The target is a Beta/Gamma crystallin from Yoonia.

Target sequence: MLKILLCLMVFASPALAQEPMNATQFETYVEGRTITFLYPGGSTGTESYLTNRRVMWSSQEGICLYGVWYASKGDICFRYDHDPIPKCWRVYLEPDGMRSIFTNNPPYTEIYEMRDRTDPLICHDLNS

Starting binder: DDGLTPEEEELLERALARAVARGLVLKKLAPLRIMFASSPEGEAAFDRRFERVARRYERRRAQ

The predicted pose of the binder on its target:
């Protein structure tokens, strides 16, 4: 039975044929969670996904940004209160977490969910 | 692209000052760079702001 299930998964080739996450898939995966992403250079950013598609993002330097997310043309886009230009990502759910590709401009930065580490939100300016 | 309000500029300046005080170099700031730069022009402006903050820090340490 297990080998039959593995064969079916192999025939589906999940990584090769996978579509990016749509709004429903993304919302189901993220809502209520705090997720840390690994950026190029080894630094992280952490995002809390609240109800009504609201988000709160913080950097390791202690900035906190608030916004909303929405789906647009196959992307998951984030409009933060500090910047009228949305930050859009093509998001794929892989076996070890989300892989997100920044679509706004080259070089189309990739960030990765860290499933085994969740940093707290650090909001120095909110408490000062 | 410098669509930041004065309040947002101050917020970013303080975060960059914390980064510089920790000895971080520009390549470690990708999270902030993505959040505060929305175009190639905005990325260049971000990088110039980082350099300005770093020079200010060095001047204060030399006093």

Every structure and binding outcome here comes from computation, not experiment.

## Variant 1

Q: How does the starting binder respond to E8Q+L24K+K27G+M35L?

A: It ranks better, and this variant becomes the best design so far. Loop residue L24 only grazed target E61, whereas K24 forms a salt bridge with it and hydrogen bonds to target S43 and Q60. Q8 adds a hydrogen bond to the target's H82 backbone, and L35 keeps methionine's contacts with target W57, L65 and Y80. The lysine's polar partners plausibly help, though no substitution is tested alone.

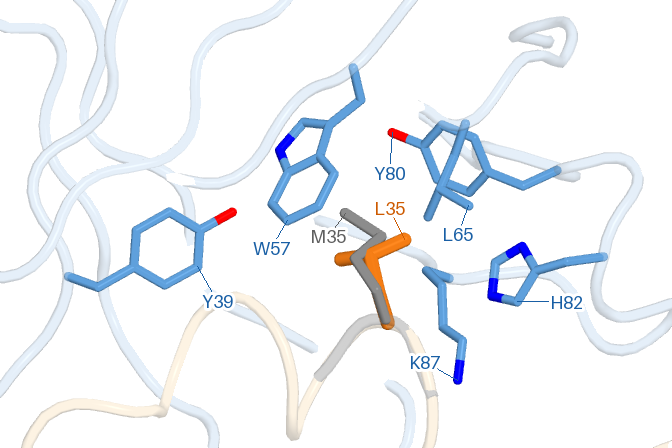
M35L near target W57, L65 and Y80, with the old side chain gray, the new one orange and target residues blue. Here and below, any dashes link polar atoms that lie close in one sampled model; the text goes by what most predictions agree on, which may be fewer bonds.

## Variant 2

Q: What follows from G27K+A30W+L32V?

A: The modelled interaction gets much weaker. In helix 2, W30 touches target P40 instead of Y39, and the shorter V32 trades target W57, S59 and E61 for I63. K27 remains peripheral. Helix 1 also loses contacts with target Q60 and E61, suggesting a poorer fit beyond the altered positions.

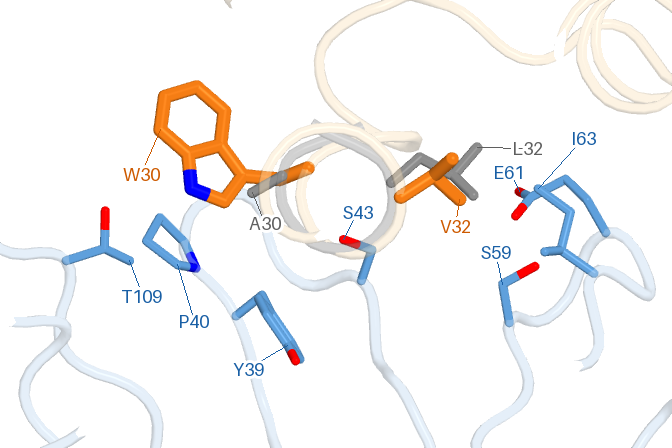
L32V and A30W near target Y39, P40 and I63.

## Variant 3

Q: How does L35F+E43P fare?

A: It ranks far worse, with no reliable binding arrangement. L35 sat against target W57, L65 and Y80, where a rigid ring may not fit. Proline cannot make E43's side-chain hydrogen bond to target N105 and could distort helix 3.

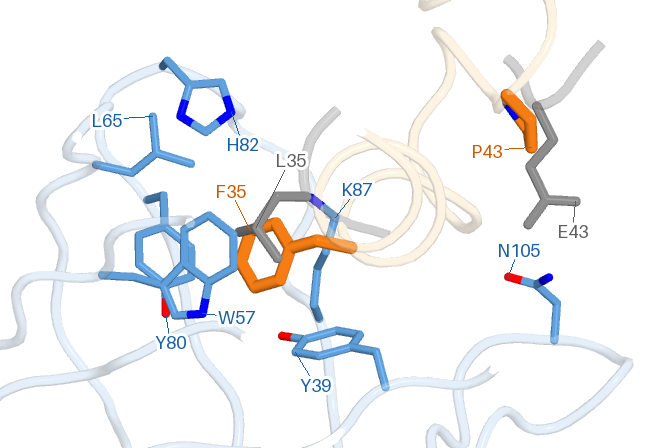
L35F and E43P with target W57, Y80 and N105.

## Variant 4

Q: What is the effect of E7I+I34V+E43D?

A: The set is expected to help and is carried forward. Position 7 in helix 1, previously without a steady partner, now lies against target H82. Nearby, binder T5 gains a hydrogen bond to that histidine's backbone, and Q8 switches its bond to target D83. The smaller V34 still touches target Y39, W89, F102 and T109, while D43 loses the bond to target N105. Better anchoring around the histidine may outweigh that loss.

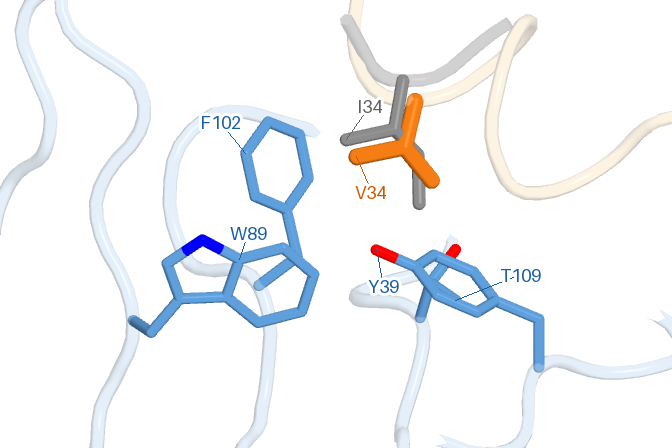
I34V among target Y39, W89, F102 and T109.

## Variant 5

Q: Where does R14E+R18Y+A19L rank?

A: Far worse than the best design so far, and its placement is uncertain. In helix 1, R14 and R18 donated hydrogen bonds to the target backbone at L126 and E61. Losing both positive charges beside acidic target residues may be costly, and L19 could crowd target E61.

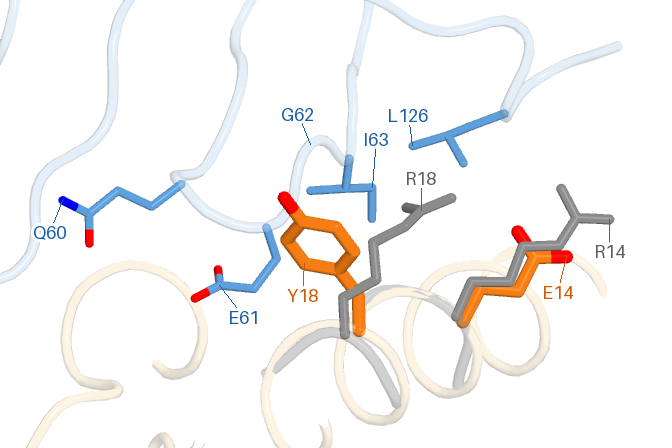
R18Y and R14E near target E61 and L126, overlaid on the earlier pose.

## Variant 6

Q: What does A30E+V34Y do?

A: It is expected to hurt considerably. Y34 gains a hydrogen bond to target T109 but loses valine's contact with target W89, and E30 keeps target Y39 but loses P40. This largely aromatic pocket may prefer a compact side chain, although the added charge could also be responsible.

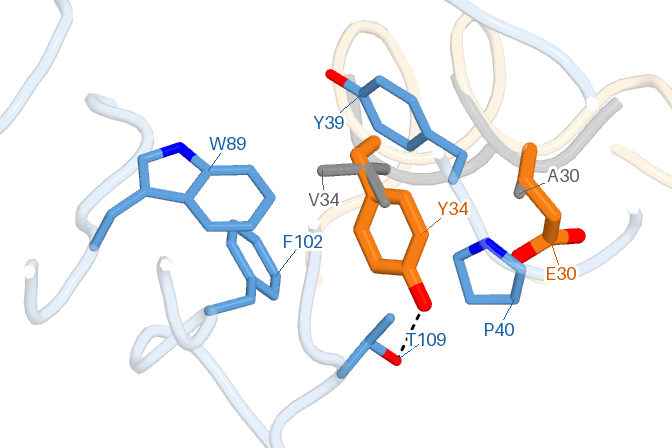
V34Y and A30E with target Y39, P40, W89 and T109.

## Variant 7

Q: How does L32R+V34Y+F36Y compare?

A: This variant ranks far worse and finds no dependable position on the target. L32 and F36 both touched target I63, and V34 occupied the aromatic pocket. All three replacements are larger and more polar, which probably suits these hydrophobic contacts poorly.

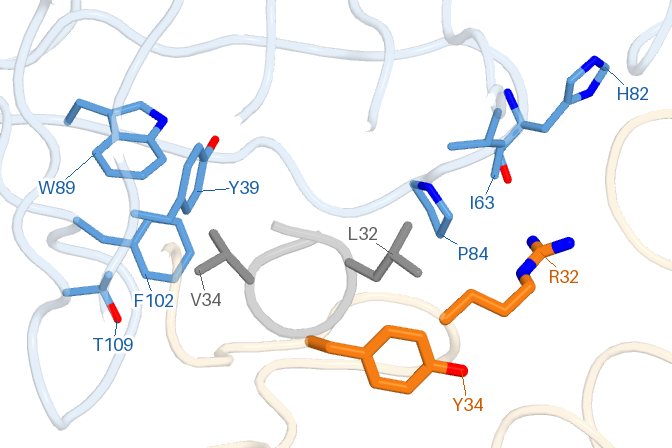
V34Y and L32R near target W89 and I63, overlaid on the earlier pose.

## Variant 8

Q: What happens with Q8N+R18W+K24Y+L35K?

A: The modelled interaction weakens sharply. N8 loses the hydrogen bond to target D83, W18 loses the one to the target's E61 backbone, and Y24 touches that glutamate without any of lysine's polar bonds. K35 still lies against target W57 and Y80, but putting a charge there probably adds to the cost.

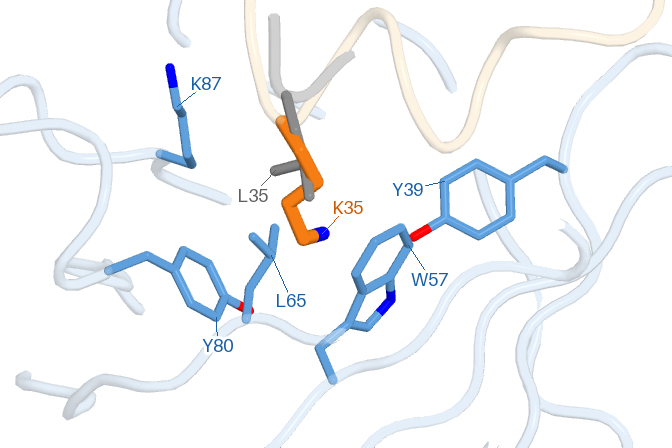
L35K beside target W57, L65 and Y80.

## Variant 9

Q: What comes of A30L+P31D?

A: The pair ranks far worse, and the binder shifts. P31 nestled against target Y39, S43, T44 and W57. D31 gives up the last two and hydrogen bonds to target G41, G42 and S43, while L30 has no steady partner. The new bonds apparently cannot replace the snug fit at the start of helix 2.

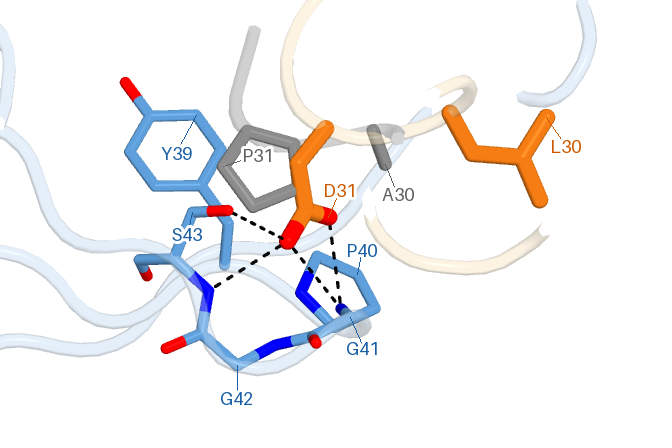
P31D and A30L near target Y39 and S43, with the old binder overlaid on the new pose.

## Variant 10

Q: How does the design take L11H+A15Y+L32H?

A: It ranks far worse and binds differently in the model. L11 touched target L126, while A15 and L32 met target I63. Now H11 lies near target T44 and M114, Y15 near target Y39 and Y112, and H32 near target P107 and T109. The original hydrophobic face may not tolerate these polar rings.

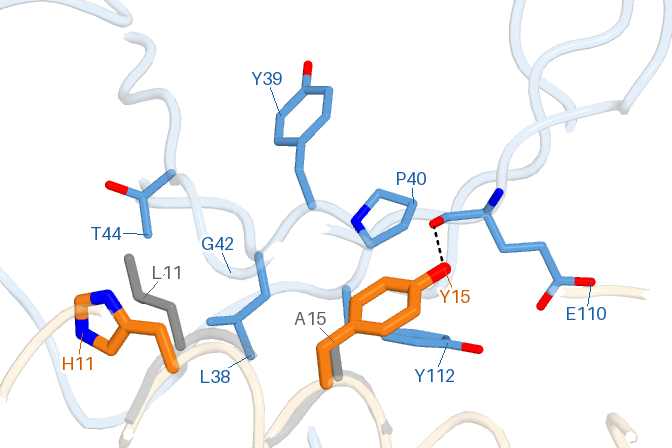
A15Y and L11H near target Y39, T44 and Y112, with the old binder overlaid on the new pose.

## Variant 11

Q: What is predicted for L11V+A19L+P31G+F36L?

A: A much weaker interaction, with no trustworthy placement. Three substitutions shrink side chains that touched the target: L11 at L126, P31 at Y39 and W57, and F36 at I63. Lost hydrophobic surface is a likely cause, perhaps compounded by glycine's flexibility or the bulkier L19.

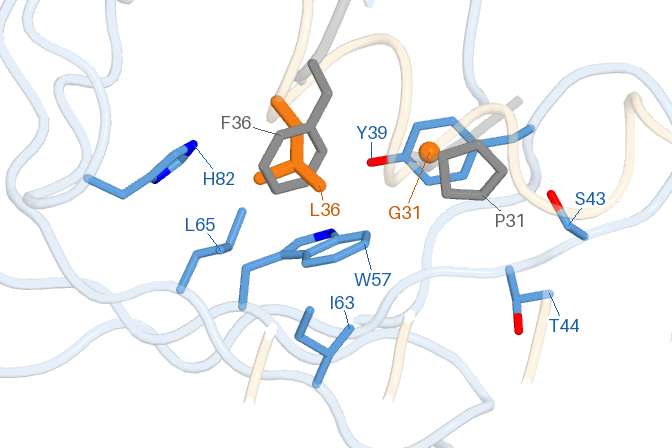
P31G and F36L with target Y39, W57 and I63.

## Variant 12

Q: How does A15G+R18E+P31L turn out?

A: It is expected to hurt badly, and the model cannot settle on an arrangement. G15 removes the methyl group that met target I63, and E18 puts a negative charge where arginine bonded to the target's E61 backbone. L31 is hydrophobic but may lack the shape that fitted proline against target W57.

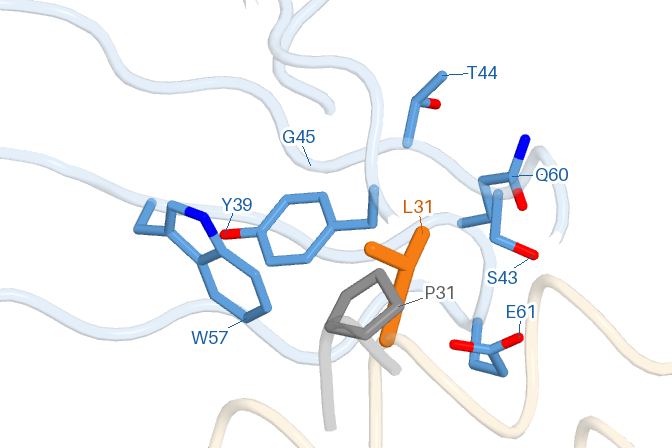
P31L near target Y39 and W57, overlaid on the earlier pose.

## Variant 13

Q: What does T5S+L29I+S39K change?

A: The design ranks far worse, and its position becomes uncertain. T5 hydrogen bonded to the target's H82 backbone, which serine could also do, and L29 and S39 only brushed target E61 and N105. These contacts do not explain so large a drop.

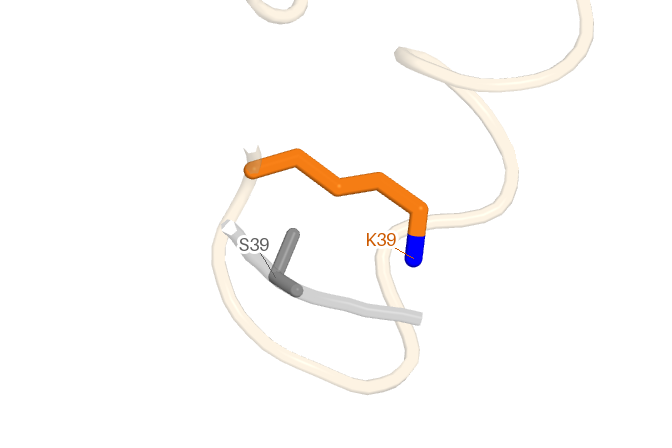
S39K overlaid on the earlier pose, with no target residue close enough to draw.

## Variant 14

Q: Where does I7R+E9A+G27E+R60E leave the design?

A: It ranks worse. R7 gives up isoleucine's contact with target H82 and only skims target N127, and binder T5 loses its bond to the histidine's backbone. Positions 9 and 60 have no steady partners and 27 stays peripheral, so the loosened anchor is the likeliest explanation.

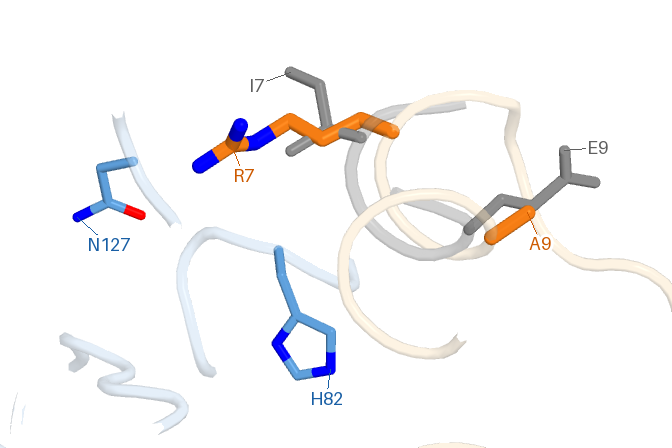
I7R and E9A with target H82 and N127.

## Variant 15

Q: What is the outcome of L11Y+R18E+R22K+L32F?

A: The modelled interaction becomes far weaker, with no clear binding geometry. R18 and R22 hydrogen bonded to the target backbone at E61 and Q60, a role glutamate cannot fill and lysine may fill less well. The rings at 11 and 32 may also crowd target L126 and I63.

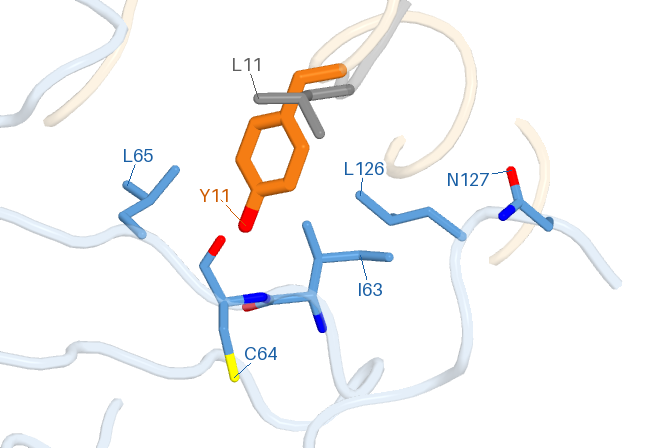
L11Y near target I63 and L126.

## Variant 16

Q: How does I7F+Q8E+A19G perform?

A: It ranks far worse and cannot be placed reliably. Q8 hydrogen bonded to target D83, which glutamate would probably repel. F7 brings more bulk to isoleucine's place beside target H82, and G19 may destabilize helix 1.

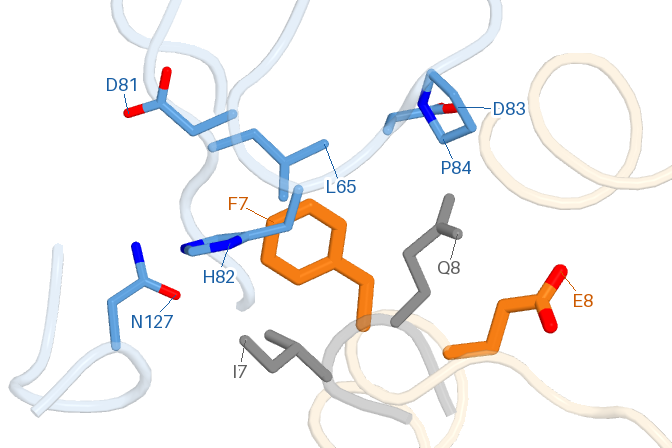
Q8E and I7F near target H82 and D83, overlaid on the earlier pose.

## Variant 17

Q: What results from K24S+A30P+F36L?

A: The combination is expected to hurt greatly, leaving the binding arrangement in doubt. Serine has neither the charge nor the reach that linked K24 to target S43, Q60 and E61. P30 may strain the backbone beside target Y39, and L36 offers target I63 less surface.

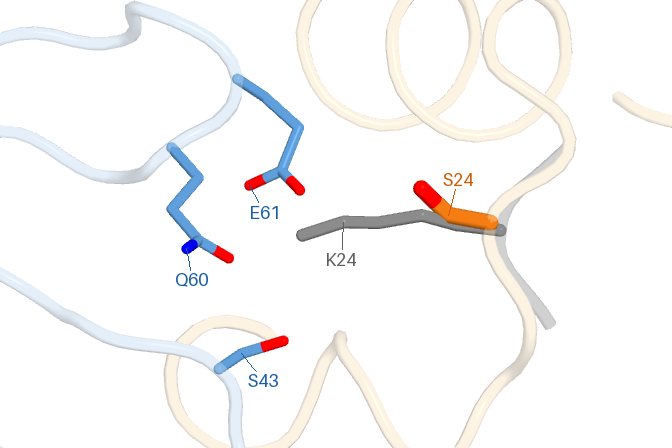
K24S with target S43, Q60 and E61, overlaid on the earlier pose.

## Variant 18

Q: How is R22N+K28Q+P31M ranked?

A: Far worse, with no convincing placement. R22 and K28 reached the target backbone at Q60 and G41, and their shorter, neutral replacements may fall short. Flexible M31 may also fit against target Y39 and W57 less well than proline.

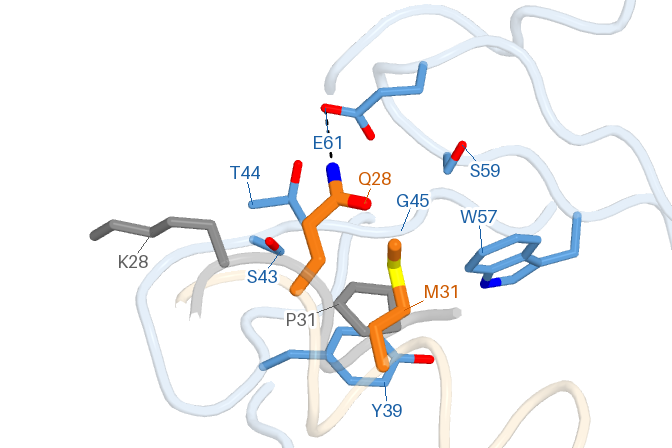
P31M and K28Q with target Y39, S43 and W57.

## Variant 19

Q: What does R14I+S38L bring?

A: The modelled interaction gets stronger, and both substitutions are kept. Loop residue S38 hydrogen bonded to target K87, whereas L38 rests against target I85, K87 and F102. I14 gives up arginine's bond to the target's L126 backbone and only grazes target I63 and D125. The gain plausibly comes from leucine's added hydrophobic contact, though the pair is never separated.

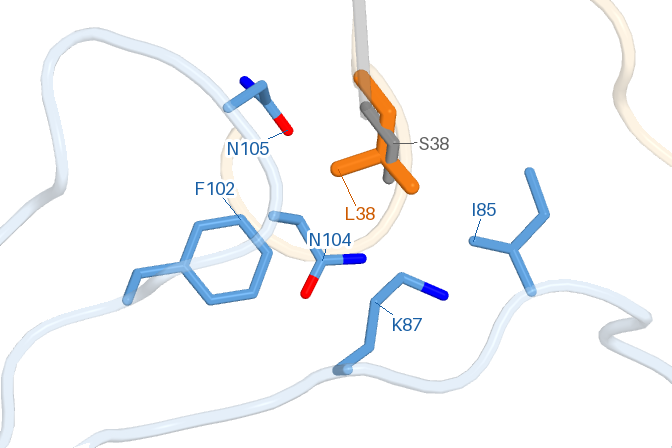
S38L against target I85, K87 and F102.

## The overall best design

Variant 19 is the overall best. It carries E7I+E8Q+R14I+L24K+K27G+I34V+M35L+S38L+E43D, ranks far better than the start and has a confidently predicted interface.

Final binder: DDGLTPIQEELLEIALARAVARGKVLGKLAPLRVLFALSPEGDAAFDRRFERVARRYERRRAQ

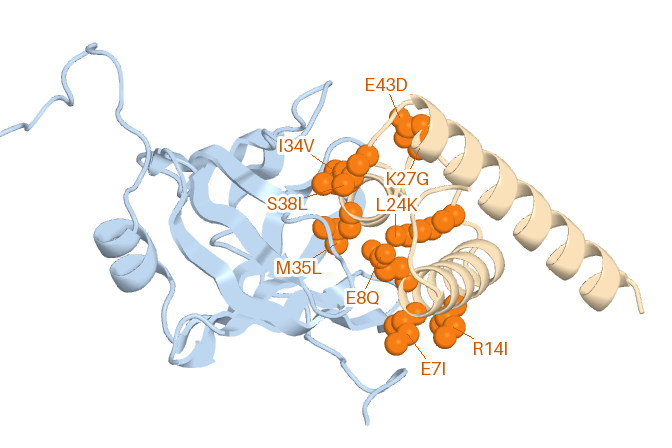
The final complex, with the target pale blue, the binder pale orange and side chains that differ from the start as orange spheres.

## What the predictions favor

Because substitutions always come in groups, these preferences are inferences. The predictions favor a close-fitting hydrophobic core around binder helix 2: alanine at 30 and proline at 31 against target Y39, valine or isoleucine at 34 by target W89 and F102, and leucine or methionine at 35 by target W57 and Y80. Binder L11, A15, L32 and F36 cover target I63, and L38 extends the hydrophobic contact to target I85 and F102.

At the rim, they favor long, positive side chains: binder R18, R22 and K24 around target Q60 and E61, and K28 by target G41. Binder T5, I7 and Q8 hold target H82 and D83 through a mix of hydrophobic contact and uncharged hydrogen-bonding groups. The bonds originally made by binder R14, S38 and E43 appear dispensable.

The predictions disfavor replacing P31, putting larger rings or charges into the hydrophobic core, and placing acidic side chains beside target E61 or D83. Extra hydrogen bonds do not appear to compensate for a poorer fit in the core.